Side-chain recognition between a minibinder and protocadherin gamma-B6

The target, a cadherin domain of human protocadherin gamma-B6: SRDEYRISLSENLPPGSPVLQVTATDQDEGVNAEINYYFRSTAQSTKHMFSLDEKTGMIKNNQSFDFEDVERYTMEVEAKDGGGLSTQCKVIIEILDENDNSPEI

The starting design, a 72-residue minibinder: SIEYTHRGFNVYIYVDEYGDLVAKIEDANDNEPFPGMTIEFVVEKKNTSPAAYRKGKRRAEKIIDGLIAAQQ

In silico complex, binder last:
Amino acid sequence: SRDEYRISLSENLPPGSPVLQVTATDQDEGVNAEINYYFRSTAQSTKHMFSLDEKTGMIKNNQSFDFEDVERYTMEVEAKDGGGLSTQCKVIIEILDENDNSPEI
Amino acid sequence: SIEYTHRGFNVYIYVDEYGDLVAKIEDANDNEPFPGMTIEFVVEKKNTSPAAYRKGKRRAEKIIDGLIAAQQ
């Protein structure tokens, strides 16, 4: 039902931190006992930076971010039920530059 | 619009300029496990009913609960 999540994260977020739990929360389907989550149409560099828990939909960062390298990651997450029906959403993660160097500049 | 705090996160649920119901979650800095984090999503397009607000609240709180649980 939702098309897009937008998240802003500090570049200083430690590796292994939770970022977002994506859930297929459409209650019109009744009992949704078996939902699995997958990355879809997602660049390999992004797949190396993030993990997705197939059972819970939890996304975590695998590595420290580097604002000078990548400022934004885009990924698509697909949720599939046991009957083969699926939905997907886009997740946009923006990395914030926390090093403004105000005292030296 | 609705604003409140859930487990150290500020939650805002409001109608945007397009008529869509949007939820925004931000770290309130009281629990500093997620410094500077914000999460925004559309709860319902063109639907601002009380049921849509309850859905937004439920979804936002589930995200927060999941983040906290994953930290442990």
């Amino acid at each position: 039902s939702r098309d897009e999540y937008r998240i802003s994260l500090s570049e200083n977020l430690p590796p292994g931190s939770p970022v977002l739990q994506v859930t297929a929360t459409d209650q019109d389907e009744g009992v949704n006992a078996e939902i699995n989550y997958y990355f879809r149409s997602t660049a390999q560099s992004t797949k190396h930076m993030f993990s997705l828990d197939e059972k819970t939909g939890m996304i975590k960062n695998n590595q420290s971010f580097d604002f000078e390298d990548v400022e934004r990651y885009t990924m698509e997450v697909e949720a599939k039920d046991g009957g083969g029906l699926s939905t997907q959403c886009k997740v946009i993660i923006e990395i914030l530059d926390e090093n403004d160097n105000s005292p030296e500049i | 619009s609705i604003e409140y705090t859930h487990r150290g996160f500020n939650v805002y649920i409001y109608v945007d300029e397009y008529g869509d119901l949007v939820a925004k979650i931000e770290d309130a800095n009281d629990n500093e496990p997620f410094p500077g984090m914000t999460i925004e999503f559309v709860v319902e397009k063109k639907n601002t009913s009380p049921a849509a607000y309850r859905k937004g609240k439920r979804r936002a709180e589930k995200i927060i609960d999941g983040l906290i649980a994953a930290q442990q």

The site lay along the target strand running from Glu4 to Ser10 and the neighbouring stretch around Pro18, Val19 and Leu20. The binder's fourth strand paired with the first of these segments through backbone hydrogen bonds, from its Thr38 to target Ser8 and from its Glu40 to target Arg6. Binder side chains Met37, Ile39 and Phe41 met target Leu9, Ile7, Leu20 and Tyr5, while the binder's helix covered a mostly nonpolar surface formed by Pro18, Val19, Leu20 and Met58. All structures and binding effects described here were computed, and experiments might show something different.

The first step combined P35N/I63K. In the binder, loop residue Pro35 had grazed target Ser10, and helix residue Ile63 had rested against target Leu20. Predicted affinity fell, and the starting design remained the running best. The variant could not be placed reliably on the target. A charged lysine beside Leu20 would be costly to shield from water, although the asparagine may also have contributed.

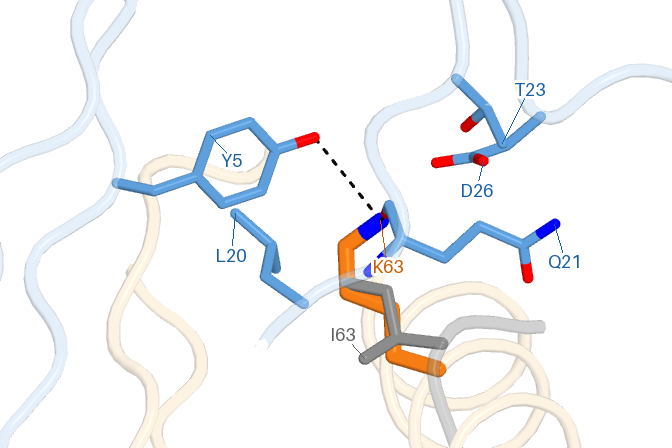
The I63K change near target Tyr5, Leu20 and Thr23, with the old side chain in gray, the new one in orange and target residues in blue. Only one of the repeated predictions is pictured each time, with dashes for its possible hydrogen bonds; the description keeps to bonds found in a majority of the models.

Step 2, F41W, enlarged a strand residue that lay against target Tyr5. The modelled interaction got stronger, and this variant became the running best. Trp41 kept the same partner, and binder Arg59 gained a hydrogen bond to target Thr23. The indole probably offered the tyrosine a broader aromatic surface than the phenyl ring had.

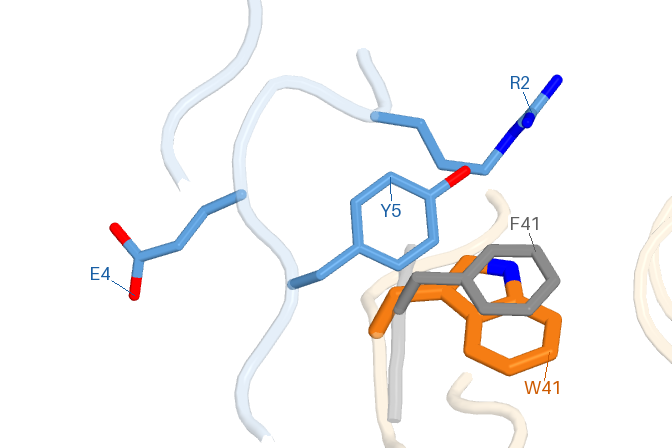
F41W with target Arg2, Glu4 and Tyr5.

In P33F/L67I, step 3 replaced a loop proline that skimmed target Leu13 and a helix leucine that contacted target Pro18 and Val19. The variant underperformed in silico and was dropped. Phe33 made no more of Leu13 than proline had, and Ile67 reached Pro18 but not Val19. Binder Arg59 also lost its bond to Thr23, while binder Lys45 approached the like-charged target Arg2. Isoleucine branches nearer the backbone than leucine and may have fitted less well, but neither change was tested alone.

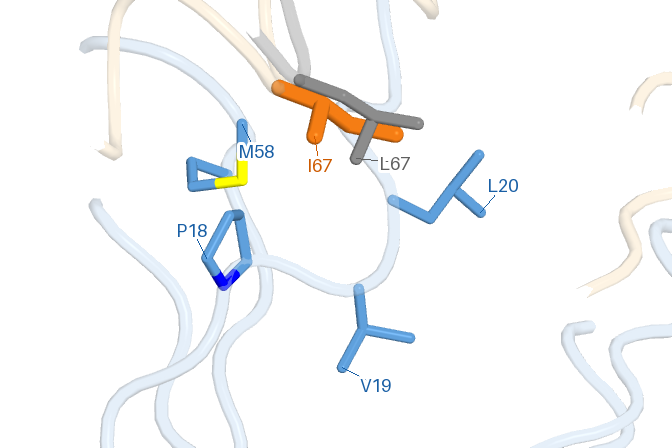
L67I with target Pro18, Val19, Leu20 and Met58.

Step 4 made V43I/K45A at the end of the binder strand and in the following loop. Val43 had no consistent target partner, and Lys45 by now only brushed target Ser1. Predicted affinity was essentially unchanged, so the running best stood. Ile43 likewise found no partner and Ala45 stayed at the margin of Ser1, suggesting that neither original side chain had supplied much binding.

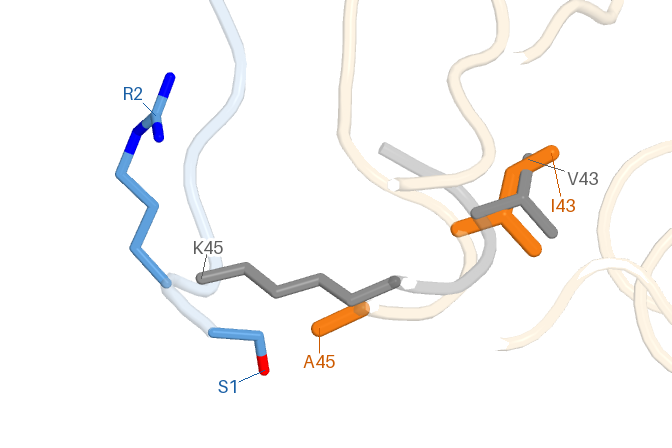
V43I/K45A with target Ser1 and Arg2.

R58W, in step 5, altered a binder helix residue in slight contact with target Asp26. The modelled interaction stayed about as strong, and the change was not kept. Trp58 nevertheless spread over target Thr25, Asp26 and Gln27, and binder Arg59 bonded to the Thr25 backbone. Covering such a polar patch may cost as much in displaced water as it returns in contact.

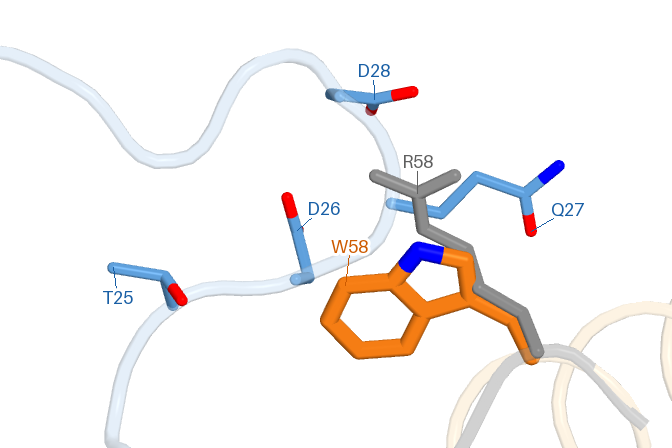
R58W with target Thr25, Asp26, Gln27 and Asp28.

Step 6 introduced two aromatic rings with I39Y/L67F. On the binder strand, Ile39 had nestled against target Ile7 and Leu20, while Leu67 on the helix had met target Pro18 and Val19. The variant was expected to be a much weaker binder and was discarded. No dependable complex emerged. Either ring, or both, may have been too bulky for a space already filled by aliphatic side chains.

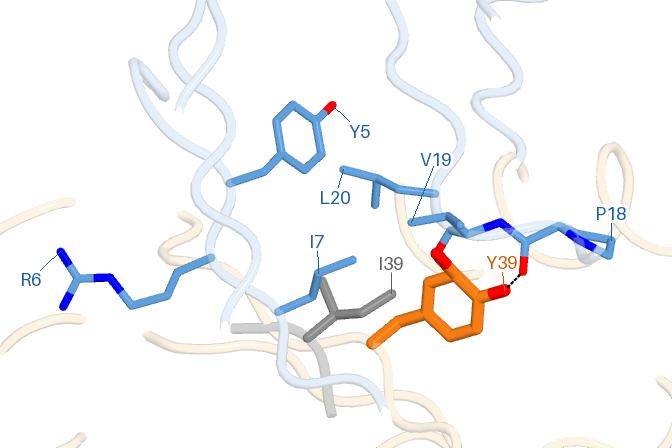
I39Y with target Tyr5, Ile7, Pro18, Val19 and Leu20.

Step 7 applied I39K alone, again removing the isoleucine that touched target Ile7 and Leu20. Predicted affinity fell sharply, leaving the running best in place. The binding arrangement became uncertain, plausibly because a charged amine had been put among hydrocarbon side chains with nothing to compensate for its lost hydration.

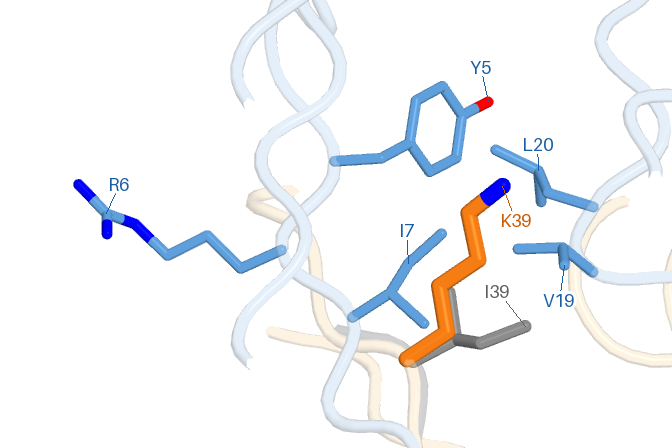
I39K, laid onto the earlier design's pose, with target Tyr5, Ile7, Val19 and Leu20.

In step 8, V43W replaced the strand valine that had no regular contact with the target. The modelled interaction became far weaker, and the variant was set aside. It had no well-defined position on the target, a result the valine's contacts did not explain. Since isoleucine had been tolerated here, the much larger indole may have disturbed the binder's own fold or its approach.

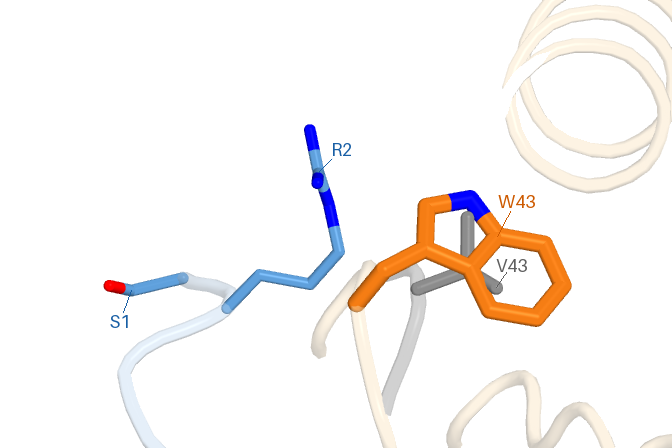
V43W, laid onto the earlier design's pose, with target Ser1 and Arg2.

Step 9 paired T38Y/R59W. Binder Thr38 had formed a backbone hydrogen bond with target Ser8, and helix residue Arg59 had made a hydrogen bond to target Thr23 and a salt bridge to Asp26. This variant underperformed badly in silico and was not carried forward. Its placement was unreliable. Tyrosine can make the same backbone bond as threonine, so bulk at either position, or the loss of arginine's polar contacts, was a likelier cause.

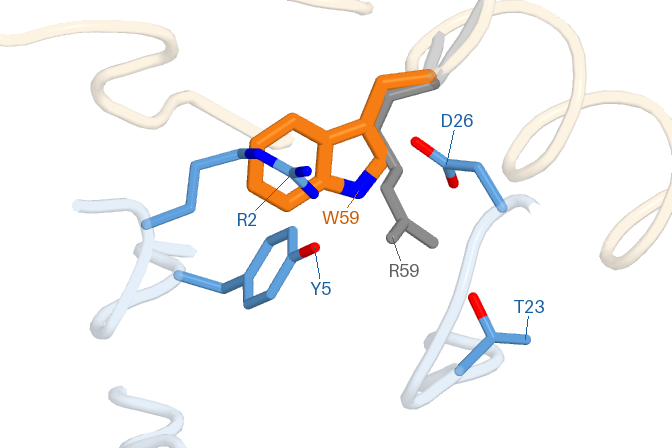
R59W, laid onto the earlier design's pose, with target Arg2, Tyr5, Thr23 and Asp26.

P35L, the change in step 10, replaced the loop proline that lightly touched target Ser10 and Leu13. Predicted affinity rose, giving a new running best. Leu35 settled against target Ser10, Asn12 and Leu13, although binder Phe34 lost contact with target Pro18 and binder Met37 with Val19. The longer nonpolar side chain apparently reached a surface that proline's compact ring could not, and that seemed to outweigh the losses.

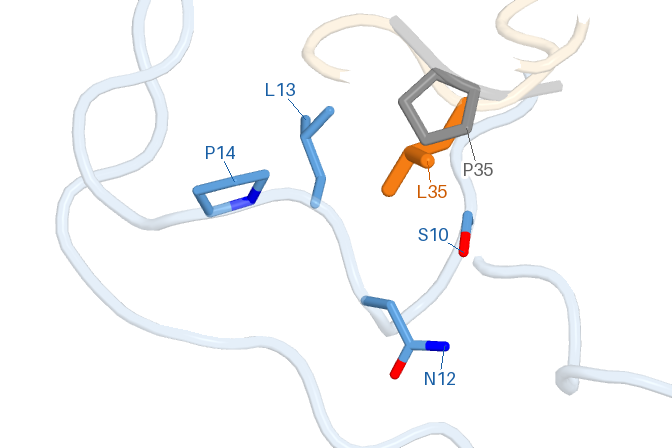
P35L with target Ser10, Asn12, Leu13 and Pro14.

Step 11 tried L35P/Q71E, changing the leucine that lay on target Ser10, Asn12 and Leu13 and a glutamine at the helix end that lay on target Pro18. The modelled interaction weakened, and the running best kept both residues. Glu71 still met Pro18, but Pro35 retained only a faint contact with Ser10. This agreed with the previous step, though the added charge may have played a part.

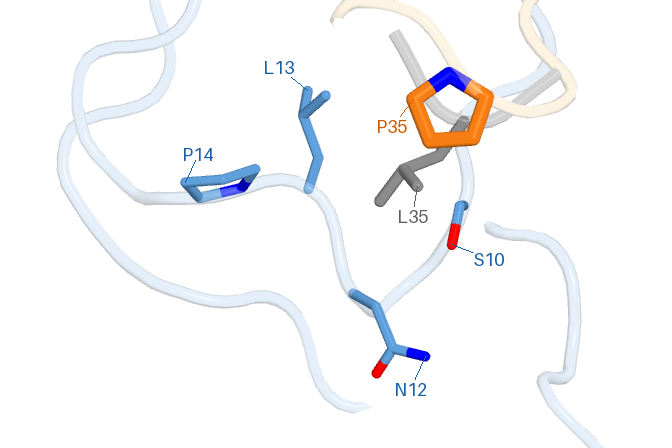
L35P with target Ser10, Asn12, Leu13 and Pro14.

Step 12, K62R, exchanged basic residues at a helix position that just reached target Thr23. Predicted affinity held level, and lysine was retained. Arg62 touched Thr23 just as lightly, while binder Met37 regained target Val19. The guanidinium group appeared to find no partner that the amine had lacked.

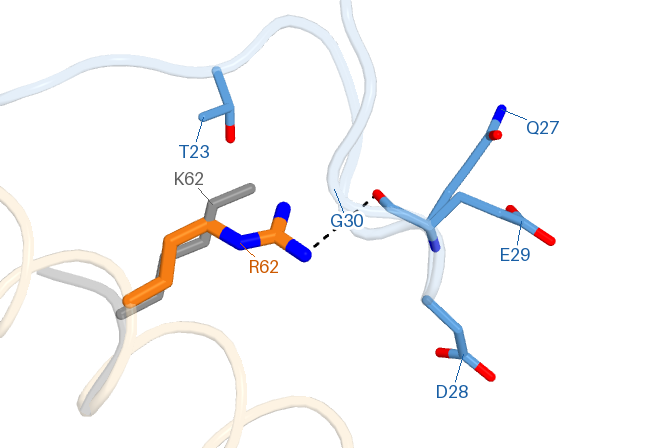
K62R with target Thr23, Gln27, Asp28 and Glu29.

Step 13 brought together P33H/G66A. Binder Pro33 had skirted target Leu13, Pro14 and Ser17, and Gly66 in the helix had made slight contact with target Gln21 and Met58. The variant outperformed the running best in silico and took its place. His33 remained peripheral, near Leu13 and Ser17, whereas Ala66 sat against Gln21. Binder Met37 contacted target Val19, and binder Arg59 gained a bond to the Gln21 backbone. Alanine could have filled a small gap and steadied the helix, but its share could not be separated from histidine's.

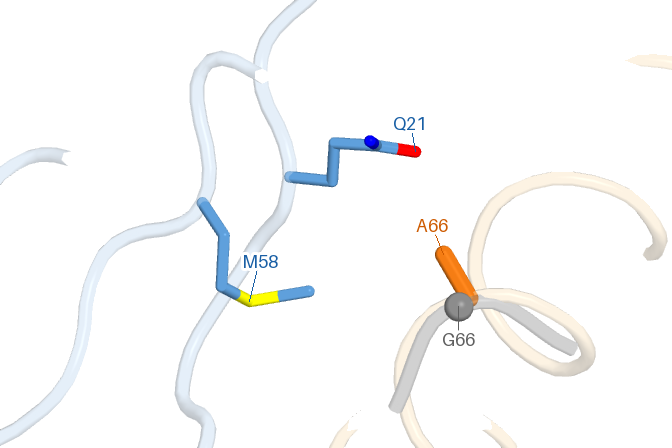
G66A with target Gln21 and Met58.

In step 14, K62R/Q71A changed two helix residues, a lysine now at the fringe of target Thr25, Asp26 and Asp28 and the glutamine against target Pro18. Predicted affinity fell steeply, and the pair was rejected. No trustworthy bound structure was obtained. K62R alone had been neutral in an earlier background, and the old contacts offered no clear explanation for so large an effect.

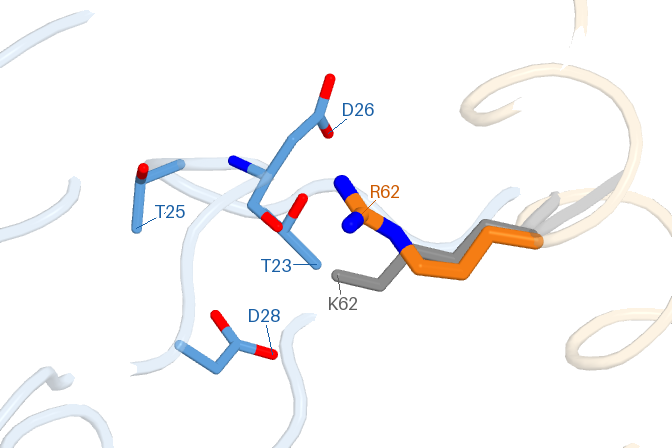
K62R, laid onto the earlier design's pose, with target Thr23, Thr25, Asp26 and Asp28.

Step 15 made R59E/Q71A. Binder Arg59 had hydrogen bonded to target Tyr5, Thr23 and the backbone of Gln21, while Gln71 had contacted target Pro18. This design was expected to be a stronger binder, and it became the running best. Ala71 still lay against Pro18, but Glu59 had no lasting target contact, so the contacts did not account for the gain. Glutamate might have eased repulsion within the binder's arginine- and lysine-rich helix, though neither change was isolated. Arginine's hydrogen bonds were evidently dispensable, and Ala71 was not harmful in every setting.

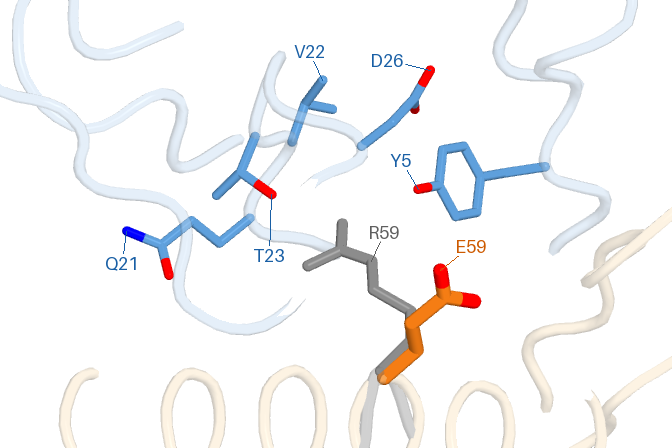
R59E with target Tyr5, Gln21, Thr23 and Asp26.

Step 16, R58L, concerned the binder arginine that now grazed target Asp28. The modelled interaction was much the same, and arginine stayed. Leu58 made no persistent contact. Together with the tryptophan result, this suggested that the position contributed little to recognition.

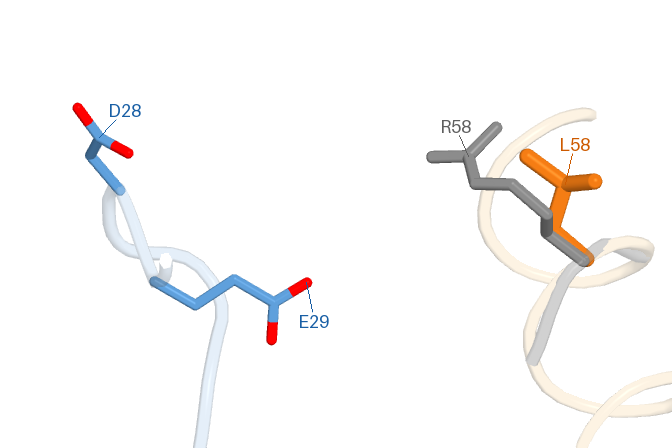
R58L with target Asp28 and Glu29.

With I39W, step 17 returned to the strand isoleucine lodged against target Ile7 and Leu20. The variant was expected to be a far weaker binder and was not adopted. Trp39 kept Ile7 and hydrogen bonded to the backbone of target Val19, but lost Leu20. Binder Phe34 recovered target Pro18, while binder Leu35 came away from Ser10, Asn12 and Leu13. The large ring seemed to have shifted the fit, at a cost that one hydrogen bond could not repay.

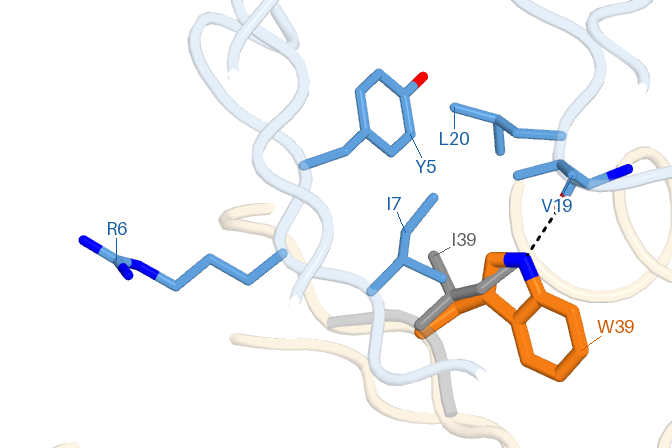
I39W with target Tyr5, Ile7, Val19 and Leu20.

Step 18 tested K45N in the binder loop, where the lysine no longer had a stable target partner. Predicted affinity scarcely moved, and the running best was unchanged. Asn45 formed a hydrogen bond to target Ser1, but a bond at an exposed chain end competes with water and probably added little.

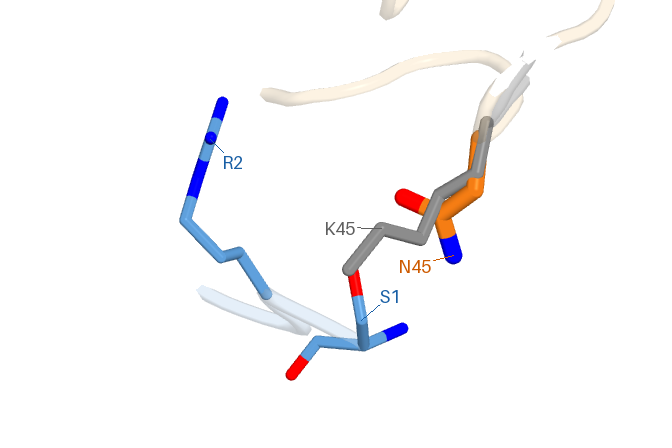
K45N with target Ser1 and Arg2.

The best design overall was the one from step 15, carrying P33H/P35L/F41W/R59E/G66A/Q71A. It was expected to be a much stronger binder than the starting design, and its interface was modelled with confidence.

Its sequence: SIEYTHRGFNVYIYVDEYGDLVAKIEDANDNEHFLGMTIEWVVEKKNTSPAAYRKGKREAEKIIDALIAAAQ

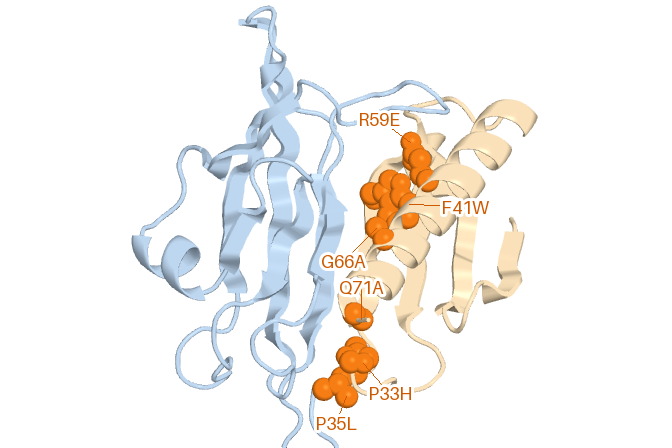
The whole final complex, with the target in pale blue, the binder in pale orange and the side chains that differ from the start as orange spheres.

The predictions favored a binder strand paired with the target's through backbone bonds from positions 38 and 40 to Ser8 and Arg6, with well-fitted nonpolar side chains alongside. Position 39 was best served by isoleucine against target Ile7 and Leu20, as every variant with a charged or aromatic residue there did far worse in silico. Binder Met37 covered target Leu9 and Val19. Larger side chains were favored at two flanking positions, tryptophan at 41 against Tyr5 and leucine at 35 against Ser10, Asn12 and Leu13.

On the helix, the favored design kept aliphatic Ile63 against target Leu20 and Leu67 against Pro18 and Val19, with small alanines at 66, 70 and 71 facing Gln21, Pro18 and Met58. The evidence here was less direct, since changes at 63, 66, 67 and 71 always came in pairs and position 70 was never varied. The predictions argued against charge or excess bulk in the nonpolar centre and against tryptophan at 43, and they gave no reward for extra contacts from positions 45 and 58 at the polar rim.